Engineer: Which surface does the binder cover? The target is a non-specific serine/threonine protein kinase, possibly just one domain: HFMHRFPAHLEFYISLGVKERQGIVGPQSVAIKIIDKSQLDAVNLEKIYREVQIMKMLDHPHIIKLYQVMETKSMLYLVTEFAKNGEIFDYLASHGRLSEAEARRKFWQILSAVEYCHSRKIVHRDLKAENLLLDNNMNIKIAGIPLDFGVFF

The starting minibinder is: MREEIKAAARHIASVIRLIFPDDRIESVRFVGERDDPNRRLEFEVHFSEKRPPFRESNYATVILDLDRGILFIEDN

Modelled complex:
């Protein structure tokens, strides 16, 4: 019943204590990921900074865009694109299978994003259905969990 | 240059309002620019109220790192 949604006043936790809420900039909804650095050890914090640097390099229609990073002594805030229709897996559980044409279109969108990342020597190490989000127009947006991106050389 | 500083100030205000919606910004004042080790614009942001633990004062120093595109808010 809950897809990838970030109501303005809701937060949910991942294993690293990341919270998320929704915001609005003009007519556009955004997601705000809130990371309490004081709750992380140095290793995990370093991984998060690496993932942020990777996300800043990515600019593709089918990858969640990182718009702004704001940092304080204790907190890290990531302002990102918001995918209003949530995870594709949850959508399919509620609405049934995609038509062949719809499935093909989404596969091409995913392949386009993967090819884009590979051309920049970037791989999403754990691309799963839960990382495949849908925007308001039912187009794929690939999300990163902070520790799931990698750079190959 | 002057237009770029005004645009940066508007951007900073927008981001702060988005992340800290309960804080009311009174002003954003440009303090200076540095280029060592990287390009940075420094601002003072003044708020209508003090907000512990955010600040004992009603202002914060905000640095826009132009090379990394990151905003830093420093405790004063």
């Amino acid at each position: 019943h809950f897809m990838h949604r970030f109501p303005a006043h809701l937060e949910f936790y991942i294993s690293l204590g990341v919270k998320e809420r929704q915001g609005i900039v003009g007519p556009q909804s955004v997601a705000i990921k809130i990371i309490d650095k004081s709750q992380l050890d140095a290793v995990n914090l370093e991984k998060i900074y690496r993932e942020v640097q990777i996300m800043k390099m990515l600019d593709h229609p089918h990858i969640i865009k990182l718009y702004q990073v704001m940092e304080t002594k204790s907190m890290l805030y990531l302002v990102t694109e918001f995918a209003k229709n949530g995870e594709i897996f949850d959508y399919l559980a509620s609405h049934g299978r995609l038509s062949e044409a719809e499935a093909r279109r989404k596969f091409w969108q995913i392949l386009s994003a993967v090819e884009y990342c590979h051309s920049r020597k970037i791989v999403h190490r754990d691309l799963k259905a839960e990382n495949l989000l849908l925007d308001n127009n039912m187009n794929i947006k690939i999300a990163g969990i902070p520790l799931d991106f990698g750079v190959f050389f | 240059m002057r237009e770029e500083i005004k645009a940066a100030a508007r951007h900073i205000a927008s981001v702060i309002r988005l992340i800290f919606p309960d804080d009311r910004i009174e002003s954003v004042r440009f303090v200076g620019e540095r280029d060592d080790p990287n390009r940075r614009l420094e601002f003072e942001v003044h708020f209508s109220e003090k907000r512990p633990p955010f600040r004992e004062s009603n202002y914060a120093t905000v640095i826009l790192d132009l090379d990394r595109g990151i905003l830093f808010i420093e405790d004063n």

Analyst: It covers a largely hydrophobic face of a beta sheet and the adjoining strand edge. All structures and binding effects here are computed, not measured. A binder helix lays Leu18 and Ile19 on the face, while a binder strand carrying Leu71 and Ile73 pairs with the target backbone at Val69 and Glu71. We compare each design with the best so far, the reference.

Engineer: The first design changes binder Ile19 to Leu and Ile70 to Val. Ile19 touches target Met70 and Tyr77, with a backbone hydrogen bond to Arg21, and Ile70 rests on target Val69. Is predicted affinity enhanced?

Analyst: No, greatly diminished. No reliable bound arrangement emerges. Both substitutions stay hydrophobic, so shape may matter, but their effects cannot be separated here.

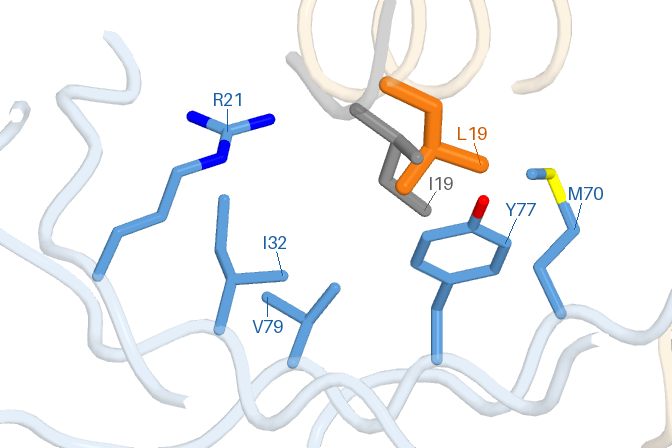
Binder Ile19 to Leu, overlaid on the earlier pose, with the old side chain gray, the new one orange, and target Arg21, Met70 and Tyr77 blue. The close-ups each come from a single predicted structure, whose polar contacts are dashed; the text counts only contacts that most of the models share.

Engineer: Binder Leu18 nestles among target Gly23, Val25, Val30, Ile32 and Val79, its backbone bonding to Arg21. Is the binder improved by Leu18 to Arg?

Analyst: It appears not; predicted binding worsens sharply. The binder cannot be placed with confidence, probably because this nonpolar patch offers nothing to offset a buried charge.

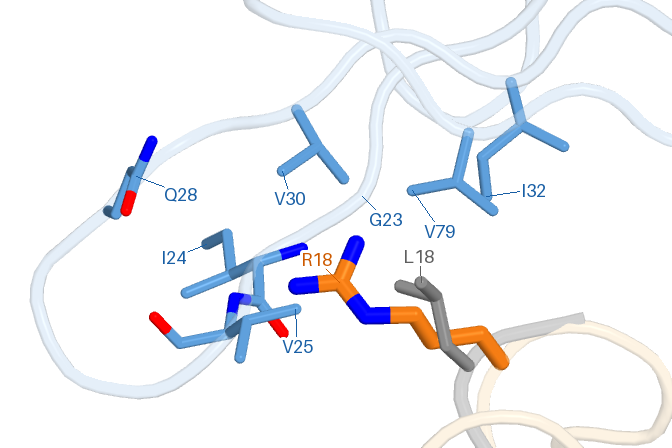
Binder Leu18 to Arg, overlaid on the earlier pose beside target Val25, Val30 and Ile32.

Engineer: Next, binder Ile19 to Leu, at the contact with target Met70 and Tyr77, comes with Asp75 to Arg, at a loop position with no steady contact. Is affinity gained or lost?

Analyst: Much is predicted to be lost, and no convincing complex forms. Leu19 is shared with the first design, making it a suspect, though Arg75 may contribute.

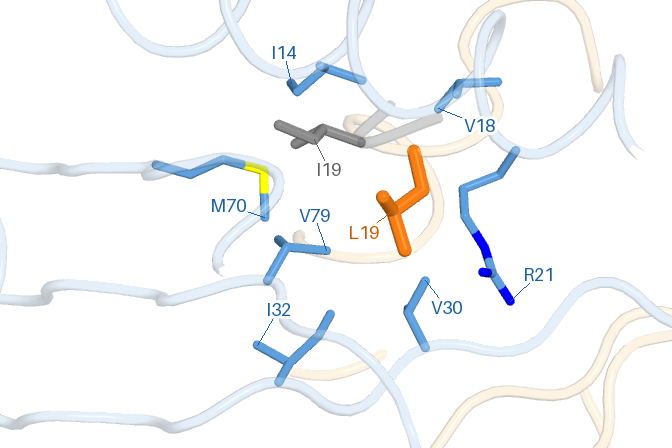
Binder Ile19 to Leu, with target Arg21, Ile32 and Met70.

Engineer: Binder Leu71 lies against target Gln68 and Met70 in the paired strand. With Leu71 to Ile, would the binder hold on more firmly?

Analyst: Yes, more firmly in the prediction, and this becomes the reference. The contacts are unchanged, so they don't explain the gain. Isoleucine branches near the backbone and generally favors strands, which may steady the pairing.

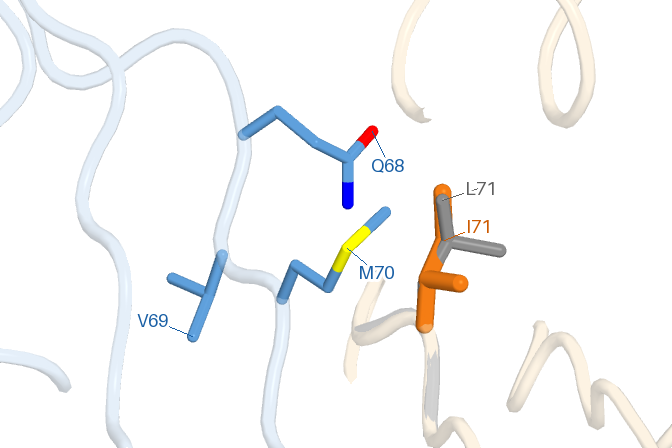
Binder Leu71 to Ile, with target Gln68, Val69 and Met70.

Engineer: Now binder Ser14 to Asp, where serine has no lasting contact, accompanies Ile71 to Leu, over target Gln68 and Met70. Is predicted affinity enhanced?

Analyst: No, greatly diminished. Asp14 touches target Val25 and hydrogen-bonds to the Gly26 backbone, while Leu71 keeps the strand contacts. Among other shifts, binder Ile16 reaches target Met70, but binder Leu18 loses target Val30 and Val79. Giving up Ile71 probably costs something, and aspartate may also displace the helix.

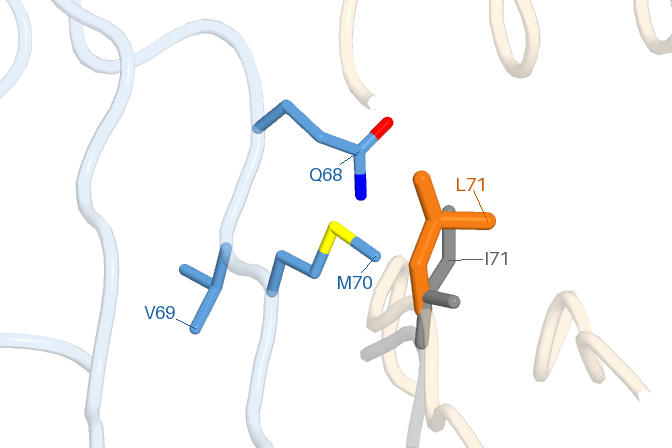
Binder Ile71 to Leu, with target Gln68, Val69 and Met70.

Engineer: Back at the nonpolar patch around target Val25 and Ile32, is the binder improved by Leu18 to Val?

Analyst: It appears not; predicted binding hardly changes, so Leu18 stays. Valine keeps target Val25, Ile32 and the Arg21 bond, but no longer reaches Gly23, Val30 or Val79. A smaller hydrophobic residue seems sufficient, so Leu18's lost contacts alone are unlikely to explain the previous result.

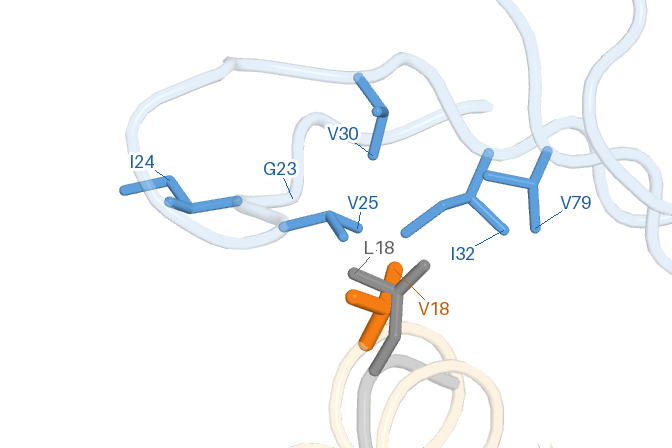
Binder Leu18 to Val, with target Val25, Val30, Ile32 and Val79.

Engineer: Binder Leu18 to Arg returns at that patch, now with Ile71 present. Does it gain or lose affinity against the reference?

Analyst: It loses heavily in the prediction, again without a dependable placement. The improved strand apparently cannot compensate for a charge there.

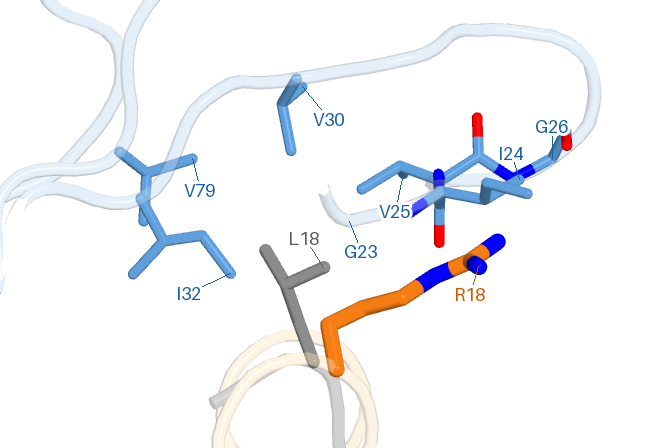
Binder Leu18 to Arg, overlaid on the earlier pose near target Gly23, Val25 and Val79.

Engineer: In the reference, binder Ile19 touches target Met70, Tyr77 and Val79 and bonds to Arg21. Would Ile19 to Leu alone give a firmer hold?

Analyst: No, the modelled hold is weaker. Leucine keeps target Met70 and Tyr77 and adds Ile32, but loses Val79 and the backbone bond to Arg21. Moving the side chain's branch outward may change how the helix sits.

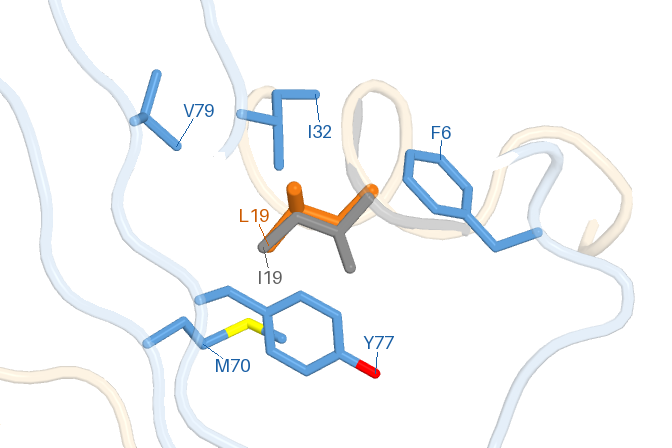
Binder Ile19 to Leu, with the old binder overlaid on the new pose, near target Ile32, Met70 and Tyr77.

Engineer: Binder Ile70 rests on target Val69, and binder Ile73 on target Met70. Do Ile70 to Thr and Ile73 to Ala improve the binder?

Analyst: It appears so; predicted binding improves, and both enter the reference. Thr70 keeps Val69 and adds a hydrogen bond to target Lys56. Ala73 keeps its backbone pairing, though it and binder Val15 lose touch with target Met70. The new bond may outweigh the lost packing, but neither substitution is tested alone.

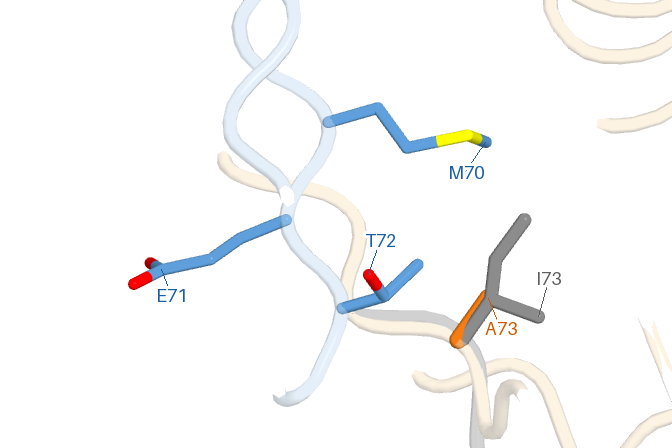
Binder Ile73 to Ala, with target Met70, Glu71 and Thr72.

Engineer: The next design reverses those with Thr70 to Ile and Ala73 to Ile, and adds Val15 to Met and Phe72 to His. Binder Val15 touches target Gln68, and Phe72 lies on target Glu71. Is affinity gained or lost?

Analyst: It gains predicted affinity and becomes the reference. Met15 spans target Val25, Gln68 and Met70, Ile73 meets target Thr72, and His72 only grazes Glu71. Position 70's bond to Lys56 goes, as do binder Ile19's contact with Val79 and binder Phe20's with Met70 and Tyr77. Methionine's reach may fill space over the sheet, but the credit belongs to the combination.

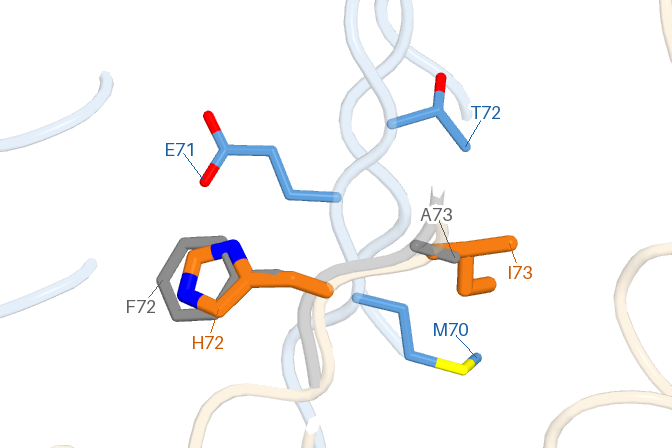
Binder Ala73 to Ile and Phe72 to His, with target Met70, Glu71 and Thr72.

Engineer: Then binder Met15 to Val and His72 to Phe undo those additions, alongside Asp replacing the noncontacting Asn38, and Ile71 to Asn over target Gln68 and Met70. Is predicted affinity enhanced?

Analyst: No, greatly diminished, with no trustworthy complex. Polar asparagine probably suits both the strand and Met70 poorly, although the other substitutions confound this.

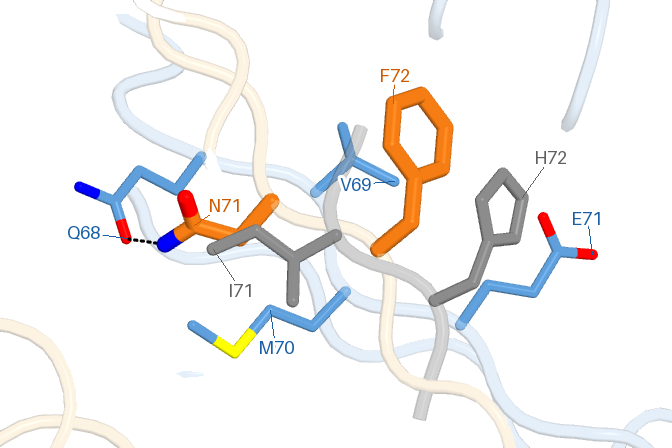
Binder Ile71 to Asn and His72 to Phe, with target Gln68, Met70 and Glu71.

Engineer: Binder Ile19 still touches target Met70 and Tyr77, and binder Asp75 has no steady partner. Do Ile19 to Val and Asp75 to Glu improve it?

Analyst: It appears not; predicted binding is about the same, and neither is kept. Val19 preserves those contacts and the Arg21 bond, Glu75 reaches target Thr72, and binder Phe20 regains Tyr77. Valine shares isoleucine's beta branching, which may be why it seems tolerated where leucine is not.

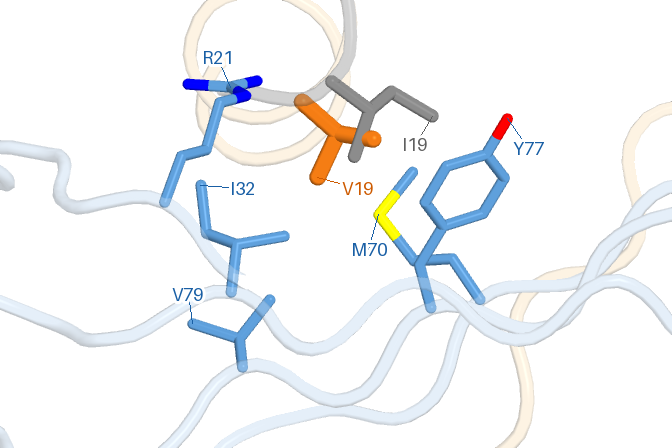
Binder Ile19 to Val, with target Arg21, Met70 and Tyr77.

Engineer: Consider binder Leu18 to Phe, Arg68 to Lys, Ile71 to Lys and Ile73 to Tyr. On the target, Leu18 covers the nonpolar patch, Arg68's backbone bonds to Lys56, and the isoleucines pair with the strand edge. Is affinity gained or lost?

Analyst: A large loss is predicted, and the binder finds no definite position. Phenylalanine may crowd the patch, and Lys71 would put a charge by target Met70, but no cause is isolated.

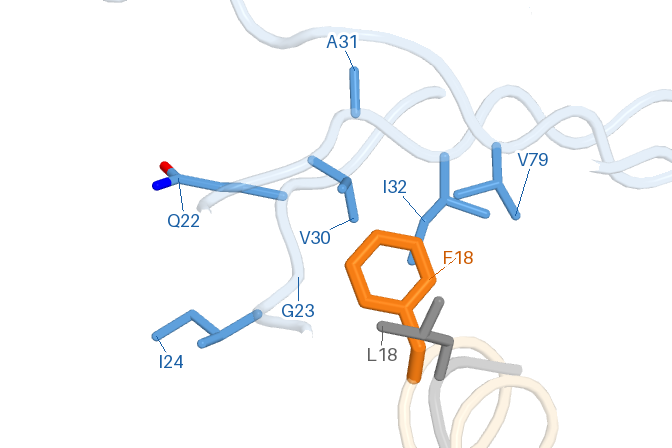
Binder Leu18 to Phe, overlaid on the earlier pose near target Gly23, Val30 and Ile32.

Engineer: Binder Gly69 bonds through its backbone to target Gln68, next to Ile70 and Ile71 on target Val69 and Met70. Would Gly69 to Asp, Ile70 to Gly and Ile71 to Val, plus Leu18 to Glu at the patch, hold more firmly?

Analyst: No, far less firmly by prediction, with no credible docking. A charge on the patch and a flexible glycine within the strand could each be damaging.

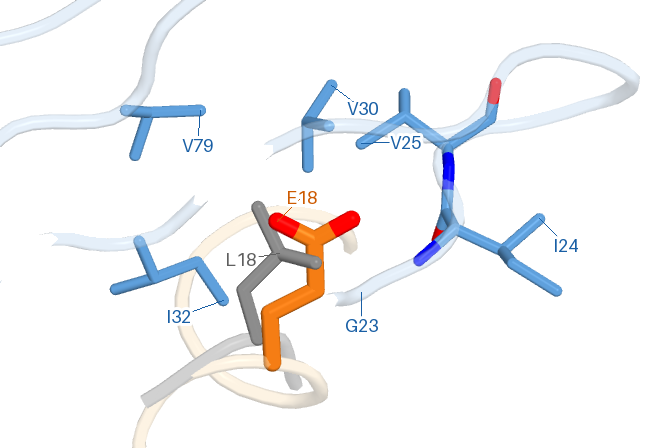
Binder Leu18 to Glu, overlaid on the earlier pose near target Val25, Ile32 and Val79.

Engineer: Another design combines binder Leu18 to Asp at the patch with Ile70 to Val, Ile71 to Leu and His72 to Phe, along target Gln68 through Glu71. Is predicted affinity enhanced?

Analyst: No, greatly diminished, and the bound geometry is uncertain. This fits the other charged replacements of Leu18, though Leu71 probably adds to the loss.

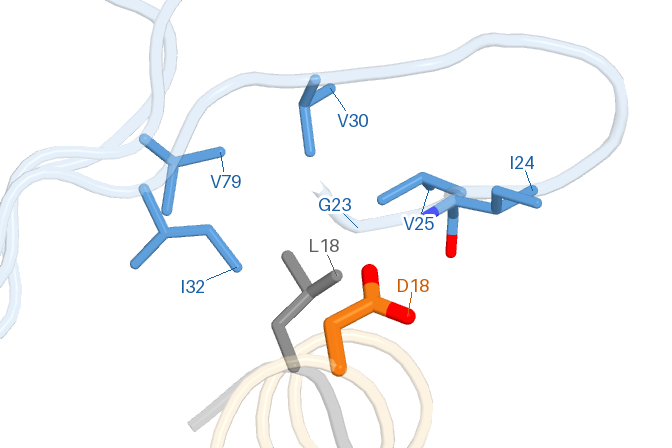
Binder Leu18 to Asp, overlaid on the earlier pose near target Val25, Val30 and Ile32.

Engineer: Is the binder improved by Met15 to Ile, Leu18 to Pro and Ile19 to His, all on the sheet face, with His72 to Glu, where histidine brushes target Glu71?

Analyst: It appears not; predicted binding worsens severely, leaving no reliable contacts to read. Proline may distort the helix, and binder Glu72 may repel target Glu71.

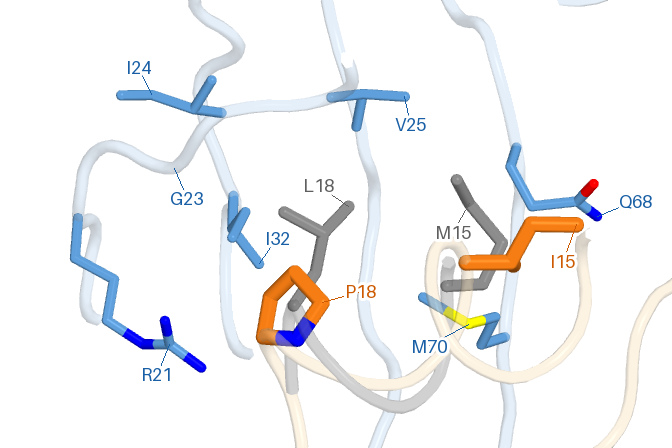
Binder Leu18 to Pro and Met15 to Ile, overlaid on the earlier pose near target Val25, Ile32, Gln68 and Met70.

Engineer: Which design is best overall?

Analyst: The tenth, predicted to bind far better than the start. Its net substitutions are Val15 to Met, Leu71 to Ile and Phe72 to His: MREEIKAAARHIASMIRLIFPDDRIESVRFVGERDDPNRRLEFEVHFSEKRPPFRESNYATVILDLDRGIIHIEDN

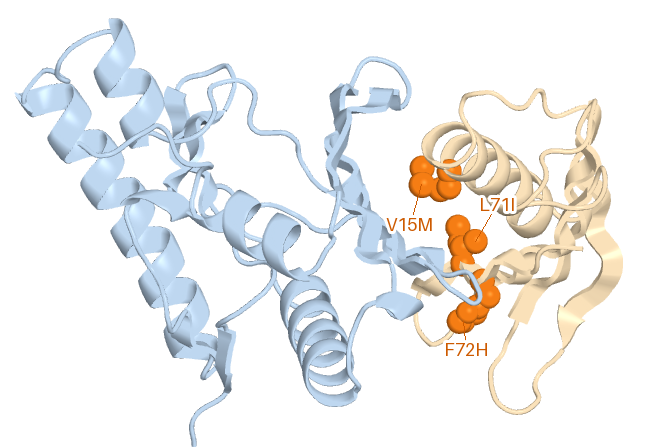
The final complex, with the target pale blue, the binder pale orange, and side chains that differ from the start as orange spheres.

Engineer: So what does this target want from a binder?

Analyst: The predictions favor hydrophobic helix residues on the sheet face and a strand paired with target Val69 and Glu71. On the binder, that means leucine or valine at 18, a beta-branched residue at 19, and isoleucine over leucine at 71. Met15 and His72 are supported only in combination, while 70 and 73 also accept threonine and alanine together. The predictions argue against charge at 18 and leucine at 19 and, less certainly, against phenylalanine or proline at 18, aspartate at 14, and polar residues at 71.